The chemical problem at this site is to cover exposed hydrophobic groups while satisfying the charges and backbone polar groups around them. The target is a thiosulfate sulfurtransferase (rhodanese) from Sphingobacteriaceae, and the binder is a nanobody. Nothing is measured in the lab: structures are predicted, and each effect is judged from the computed interface.

Target sequence: MARIIKFEKNDCAPCAQVSAYLDQKGLSYETINPFDQPDLAAKFKIRTVPTVLVLENEEIQQRIIGFKPEELATIAL

Starting nanobody: QLQLVESGGGLVQAGGSMRLSCAASRNIINYIMGWHRQAPGKQRELVAKIFRTTTDYADSVKGRFTISRDNTKNTVYLQMNSLKVEDTAVYYCAAMDQNTYDLYWGQGTQVTVSS

Backbone model:
């Protein structure tokens, strides 16, 4: 089963756009603020928000940086 | 690209005080600024953050540490009081651009608290 993580912050318009897209598609995801959890930002090499990771067996299958609906549409769940 | 350089670390006895500084290569008014730390064998954690006048602290440092900034010097400070051995760590200055949402870290400064 794929795990979806959205790295985000408050007051971030493209972060809200990503959430709206994922919610509309009925996808379940975790949210993480990489400034508040720098261990996870380092582990997953997060350099900006929003960044969506799709993980399978703890390995990154997709990394989508920014609000990119064409890439978000490729998430297969 | 924002550059961050920490200074002020070193050796201090438990119960003592130390002030860290973080010099930024450009104006920091539109950045969330903060301090992270990584103790030996531990994961990196948030210590404190500041945006404008709003501050937030890890529970483990509340009442002992104070974050502040001087926008005219593009500098962020961490005043650390009542230091404990468990505060021993590499301390990293961190920034997040409010407009681009990019993250930046400095190279870190070592703080060692001896009993």
């Amino acid at each position: 089963m794929a795990r979806i993580i959205k790295f985000e912050k408050n007051d971030c318009a493209p972060c809200a756009q990503v959430s709206a897209y994922l919610d509309q598609k009925g996808l379940s995801y975790e949210t993480i603020n990489p400034f508040d959890q720098p261990d996870l930002a380092a582990k997953f090499k997060i350099r900006t928000v929003p960044t969506v990771l799709v993980l399978e067996n703890e390995e990154i299958q997709q990394r989508i940086i920014g609000f990119k609906p064409e890439e978000l549409a490729t998430i297969a769940l | 690209q924002l550059q961050l350089v920490e200074s002020g670390g070193g050796l201090v006895q438990a119960g003592g005080s130390m002030r860290l500084s973080c010099a930024a290569s450009r104006n920091i008014i539109n950045y969330i600024m903060g301090w992270h730390r990584q103790a030996p064998g531990k994961q990196r954690e948030l210590v404190a953050k500041i945006f404008r006048t709003t501050t937030d602290y890890a529970d483990s440092v509340k009442g002992r540490f104070t974050i502040s900034r001087d926008n005219t010097k593009n500098t962020v400070y961490l005043q650390m009081n009542s230091l404990k051995v468990e505060d021993t760590a590499v301390y990293y200055c961190a920034a997040m651009d409010q407009n681009t949402y990019d993250l930046y870290w400095g190279q870190g400064t070592q703080v060692t608290v001896s009993s």

Numbering is sequential along each chain, not by an antibody scheme, and residues belong to the binder unless marked as the target's. The target's loops present K9, P34, F35, D36 and the stretch from I46 to V49, while its P38, D39 and A41 are helical. In the starting design, the three binding loops (CDR1 to CDR3) and the supporting framework surround target F35, and CDR3 runs along target R47 to V49. Each trial alters the baseline, the best design so far.

## Trial 1: I32->D

According to the prediction, the I32->D variant binds the target better than the starting design. In CDR1, isoleucine rests against target F35, whereas aspartate only grazes target F35 and K9. Binder F51 now reaches the phenyl ring. That contact, or a negative charge near the lysine, may account for the gain. D32 is carried forward.

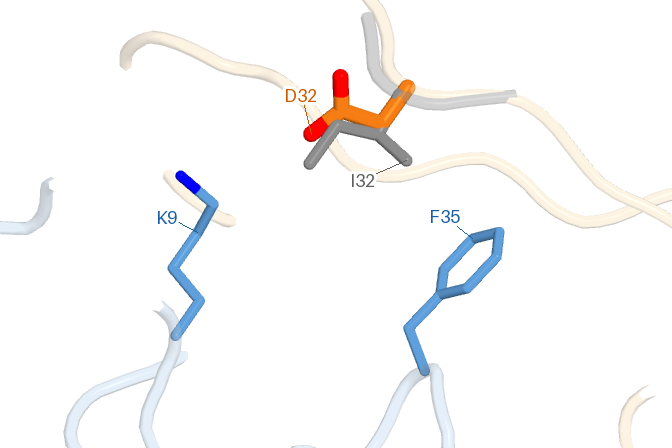
I32->D beside target K9 and F35, with the old side chain gray, the new one orange and target residues blue. Dashes in these pictures mark polar contacts in a single prediction; the text counts only contacts that most of the models share.

## Trial 2: Y101->E

Versus the baseline, the Y101->E variant is predicted to be much the weaker binder. This CDR3 tyrosine lies against target K9, C12, P14 and V49. Glutamate keeps all but the proline and adds a backbone hydrogen bond with target V49, while binder F51 leaves target F35. Placing a carboxylate against a largely nonpolar patch may cost more than the bond repays. Y101 stays.

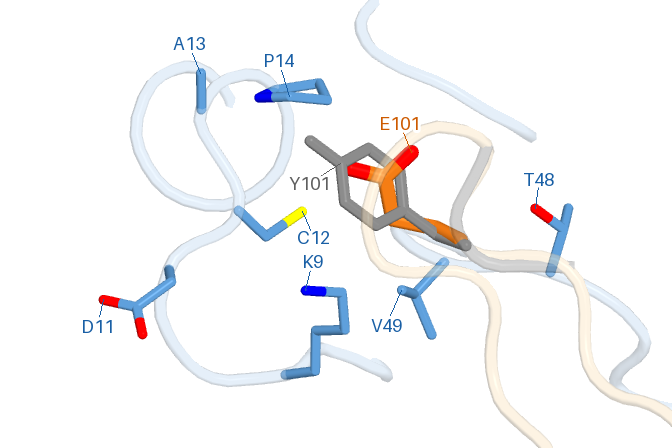
Y101->E among target K9, C12, P14, T48 and V49.

## Trial 3: A94->L

There is reason to expect that A94->L makes binding weaker. At the base of CDR3, either residue touches target F35, but with leucine, binder L46 loses the ring as D32 gains it. The larger side chain probably disturbs an already close fit, and alanine is retained.

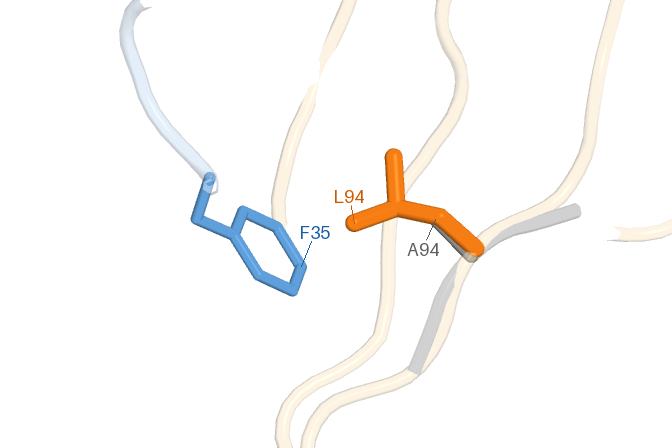
A94->L next to target F35.

## Trial 4: M96->Y

The prediction has the M96->Y variant binding far worse than the baseline. Methionine in CDR3 contacts target K9 and F35. With tyrosine, the complex cannot be modelled reliably, so there are no new contacts to interpret. A rigid ring may not fit where a flexible chain does. The baseline stands.

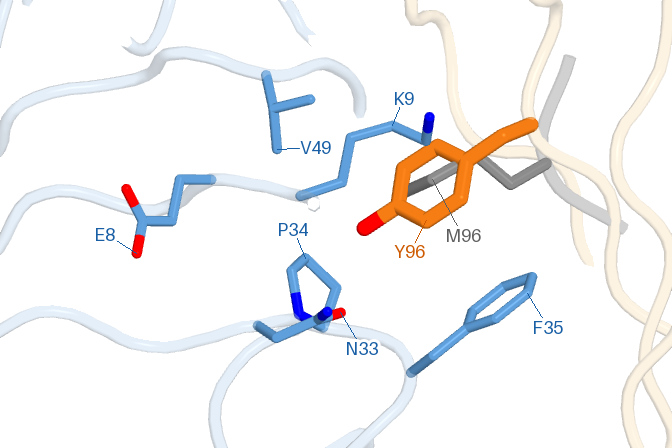
M96->Y with target K9, P34, F35 and V49.

## Trial 5: M96->V

Against the baseline, the M96->V variant is the weaker predicted binder. Valine still meets target K9 and F35, and L103 gains target T48, but F51 leaves target F35 and R44 loses its backbone hydrogen bond with target D39. A short, branched residue may keep its contacts only at the expense of the fit elsewhere. M96 stays.

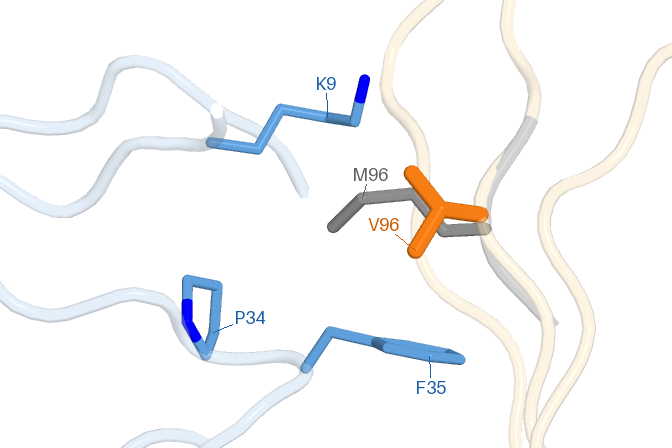
M96->V near target K9, P34 and F35.

## Trial 6: A94->W

A94->W is expected to make binding much weaker. Tryptophan touches target F35, as alanine does, but L46 and K49 both lose that ring, and the backbone bond from R44 to target D39 disappears. The penalty grows from leucine to tryptophan, suggesting that space here is tight. Alanine remains.

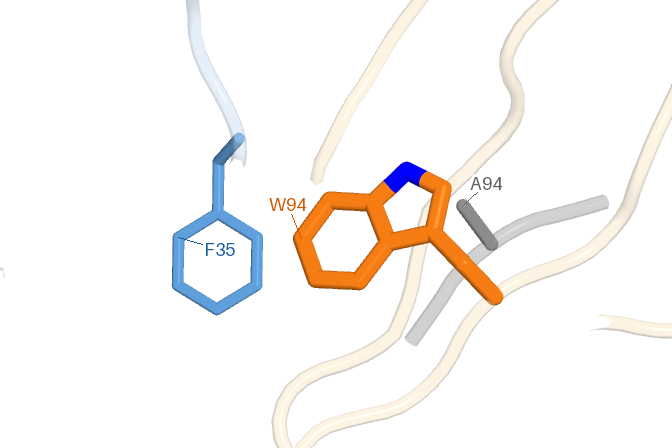
A94->W beside target F35.

## Trial 7: D102->P

According to the prediction, the D102->P variant binds worse than the baseline. The CDR3 aspartate hydrogen-bonds to target T48, while proline finds no lasting contact. The binder shifts, bringing M96 and T100 onto target P34 and taking Q43 and R44 off the target's helix. Proline's constrained backbone may reshape the loop. The change is dropped.

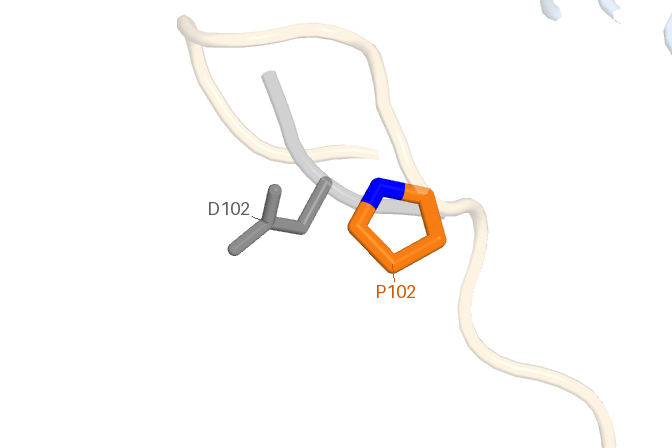
D102->P, with the old binder laid onto the new pose and no target residue close enough to draw.

## Trial 8: F51->M, T100->N and Y101->Q

Versus the baseline, the variant with F51->M, T100->N and Y101->Q is predicted to be the weaker binder. In CDR2, position 51 loses target F35. In CDR3, position 100 loses its backbone hydrogen bond to target T48, and position 101 gives up target P14 while gaining a backbone bond with target V49. Any of the losses could matter, and none of the changes is kept.

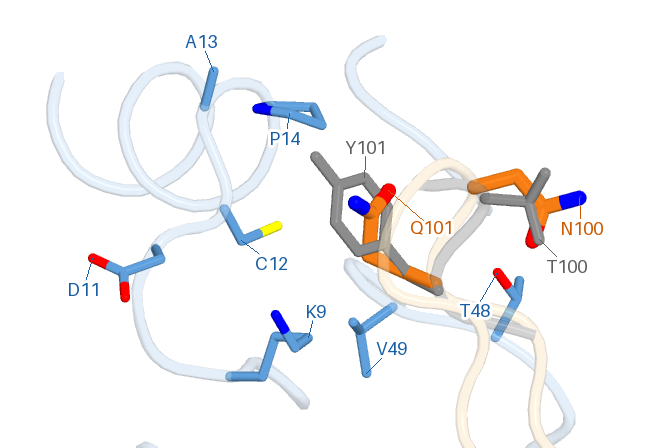
Y101->Q and T100->N with target K9, C12, P14, T48 and V49.

## Trial 9: K49->T

There is reason to expect that K49->T weakens binding greatly. The CDR2 lysine both lies against target F35 and forms a salt bridge with target D36. Threonine keeps the ring contact but, being short and neutral, cannot pair with the charge. That is the likeliest cause, although L46 and F51 also leave target F35 and R44 loses its bond with target D39. K49 stays.

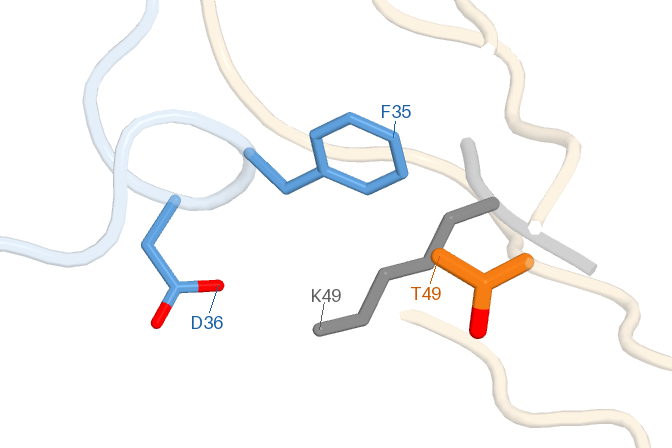
K49->T beside target F35 and D36.

## Trial 10: Y101->I

As modelled, the Y101->I variant binds worse than the baseline. Isoleucine abandons target K9, C12 and P14 for target I46 to V49, and the backbone hydrogen bond to target T48 is lost. The binder moves, detaching Q43 and R44 from the target's helix. A side chain branched at its beta carbon, next to the backbone, may suit this loop poorly. The baseline is unchanged.

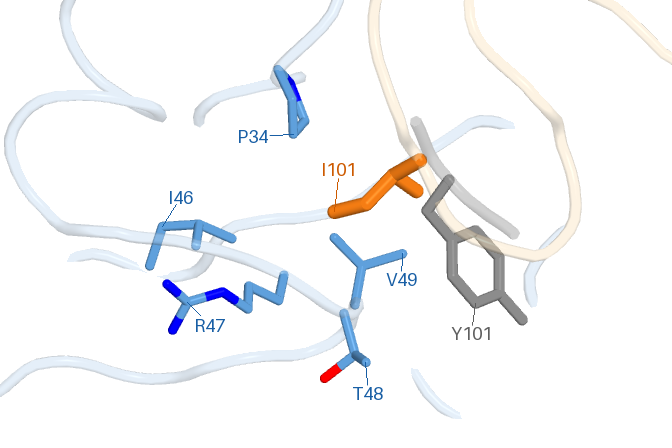
Y101->I near target P34 and I46 to V49, with the old binder laid onto the new pose.

## Trial 11: D102->K

Compared with the baseline, the D102->K variant is predicted to be about as good a binder. Lysine loses the hydrogen bond to target T48 and only brushes target R47 and T48. Neither that bond nor the negative charge seems essential, which supports a backbone explanation for proline's effect. D102 is retained.

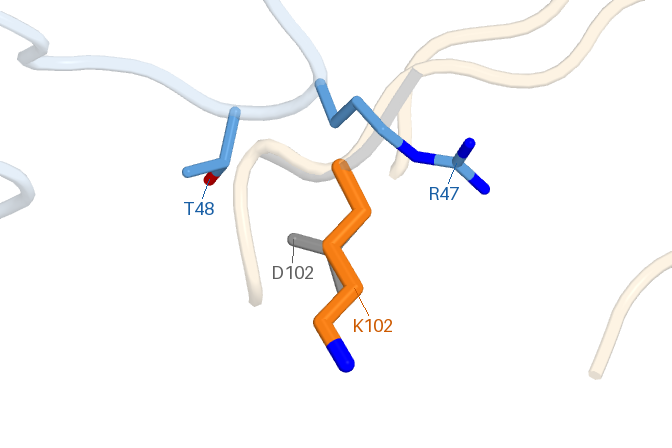
D102->K next to target R47 and T48.

## Trial 12: M33->Y

M33->Y is expected to make binding weaker. Both CDR1 residues make only glancing contact with target F35, so local contacts do not explain the result. The effect may be indirect: L46 leaves target F35, and target D39 exchanges its backbone bond with binder R44 for a hydrogen bond with binder Q43. M33 stays.

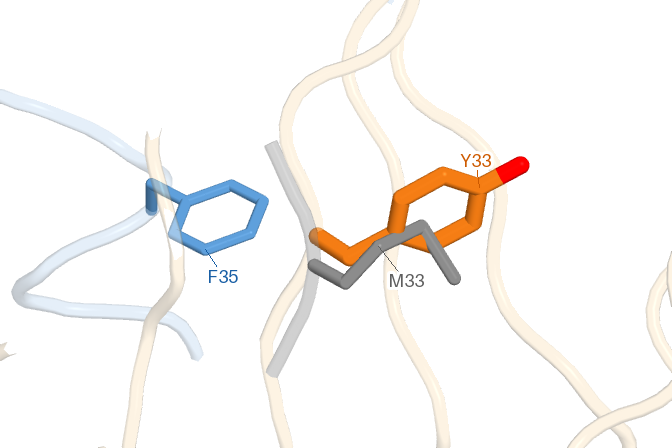
M33->Y near target F35.

## Trial 13: Y101->G

According to the prediction, the Y101->G variant binds better than the baseline. Glycine gives up all of tyrosine's packing, yet keeps the backbone hydrogen bond to target T48 and adds one with target V49. Its flexibility may let the two main chains pair more comfortably.

Nearby, Q98 gains a backbone bond to target K9, M96 reaches target P34, and T100 loses its bond to target T48. Binder D32 settles against target F35 as binder L46 and F51 withdraw. G101 joins the baseline.

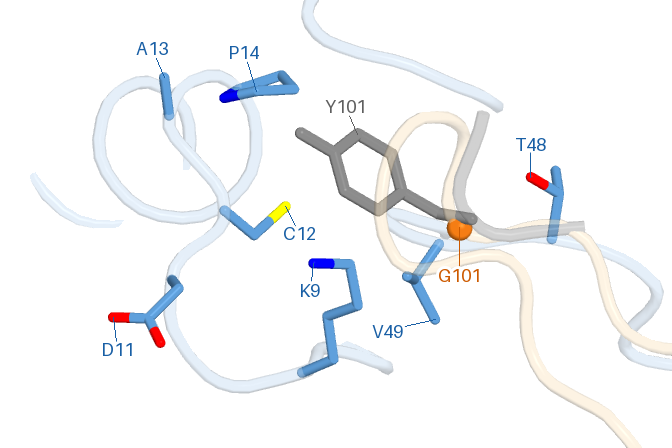
Y101->G among target K9, C12, P14, T48 and V49.

## Trial 14: I29->D, D32->L and M96->L

Versus the baseline, the variant with I29->D, D32->L and M96->L is predicted to be the stronger binder. Position 29 in CDR1 has no stable target contact either way. Position 32 keeps target F35, and position 96 keeps target K9 and F35 but releases target P34. Binder L46 returns to the phenyl ring as L103 leaves it, and Q98 loses a hydrogen bond to target K9, though its backbone bond remains.

The leucines may enclose the ring better, but no change can be credited alone. All three are carried forward.

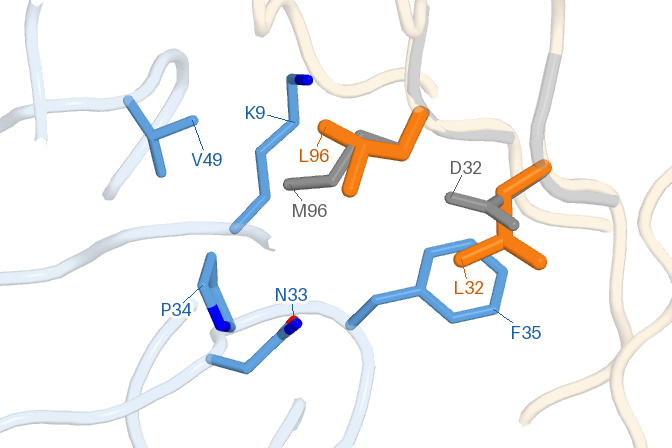
M96->L and D32->L with target K9, P34, F35 and V49.

## Trial 15: Q98->E, G101->T and L103->Y

There is reason to expect that Q98->E, G101->T and L103->Y together make binding weaker. Within CDR3, E98 swaps a backbone bond to target K9 for a salt bridge, T101 adds packing and hydrogen bonds, and Y103 trades target I46 for target F35, T48 and V49. Framework W105 loses target A41. These apparently richer contacts do not explain the decline, and the set is dropped.

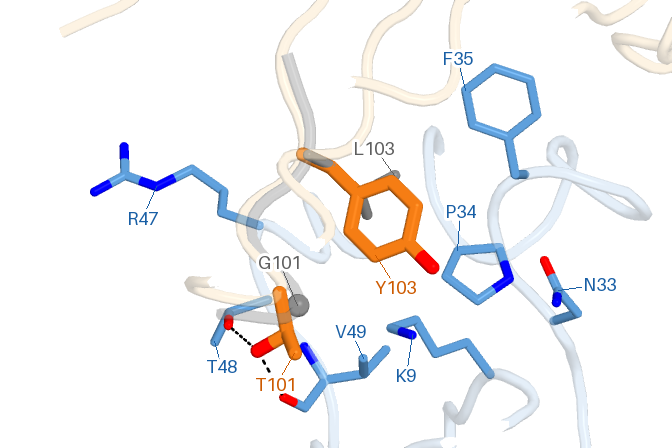
L103->Y and G101->T with target K9, P34, F35 and R47 to V49.

## Trial 16: G101->T

The prediction has G101->T alone binding worse than the baseline. Threonine preserves glycine's backbone bonds, adds hydrogen bonds to target T48 and V49, and touches target K9 and V49. However, Q98 loses its backbone bond to target K9. Strain from beta branching may outweigh the added contacts, and could contribute to the previous result too. Glycine stays.

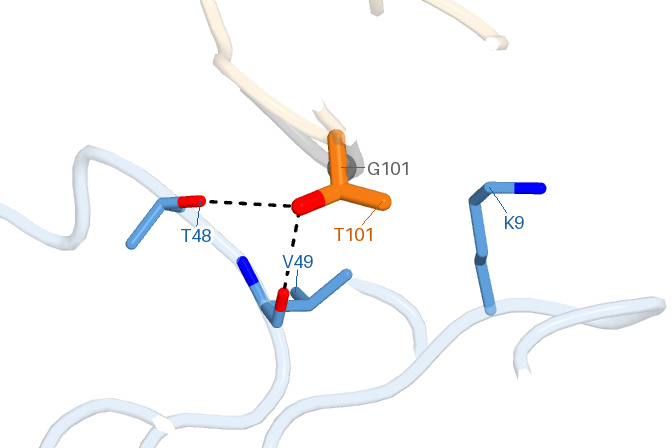
G101->T beside target K9, T48 and V49.

## Trial 17: D97->Y, G101->V and L103->I

Against the baseline, the variant with D97->Y, G101->V and L103->I is by far the weaker predicted binder. Position 97 loses its faint contact with target K9. V101 and I103 still touch the target, but their positions' backbone bonds to target R47, T48 and V49 all vanish. Two beta-branched residues may spoil the CDR3 pairing, though the changes are not separated here. None is kept.

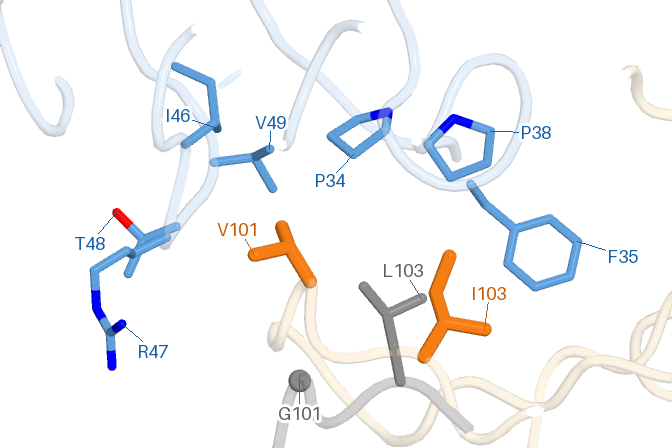
G101->V and L103->I near target P34, F35 and I46 to V49, with the old binder laid onto the new pose.

## Trial 18: L32->V

L32->V is expected to make binding neither appreciably stronger nor weaker. Valine lies against target F35 as leucine does, and L103 regains the ring. Either aliphatic side chain seems adequate, and L32 stays.

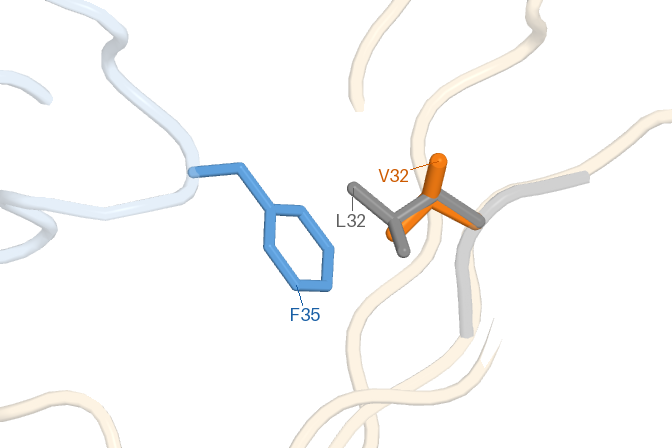
L32->V next to target F35.

## The best design

The best design comes from trial 14 and is predicted to bind far better than the start, from which it differs by I29->D, I32->L, M96->L and Y101->G.

Final nanobody: QLQLVESGGGLVQAGGSMRLSCAASRNIDNYLMGWHRQAPGKQRELVAKIFRTTTDYADSVKGRFTISRDNTKNTVYLQMNSLKVEDTAVYYCAALDQNTGDLYWGQGTQVTVSS

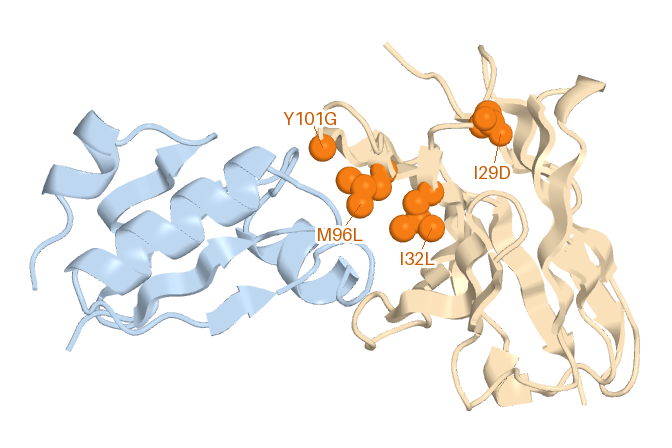
The whole final complex, with the target pale blue, the binder pale orange and side chains that differ from the start as orange spheres.

## What this target wants

The predictions favor a snug enclosure for target F35, built from binder positions 32, 36, 46, 49, 94 and 96. They favor small alanine at 94 and lysine at 49, which also pairs with target D36. At 96, methionine outperforms valine and tyrosine, and leucine appears in the best combination. Position 32 is more permissive: leucine and valine are comparable, and aspartate beats isoleucine in the starting background.

Along target R47 to V49, the predictions favor backbone pairing through G101 and L103, with the leucine also covering target P34 and I46. Position 102 accepts either aspartate or lysine. Framework H36, Q43, R44 and W105 meet the target's helix, although no trial varies them.

The changes to avoid, by these predictions, are bulk at 94, tyrosine at 33 or 96, loss of the lysine at 49, proline at 102, and glutamate or beta branching at 101. Room for the backbones to pair appears to matter more here than extra side-chain contacts.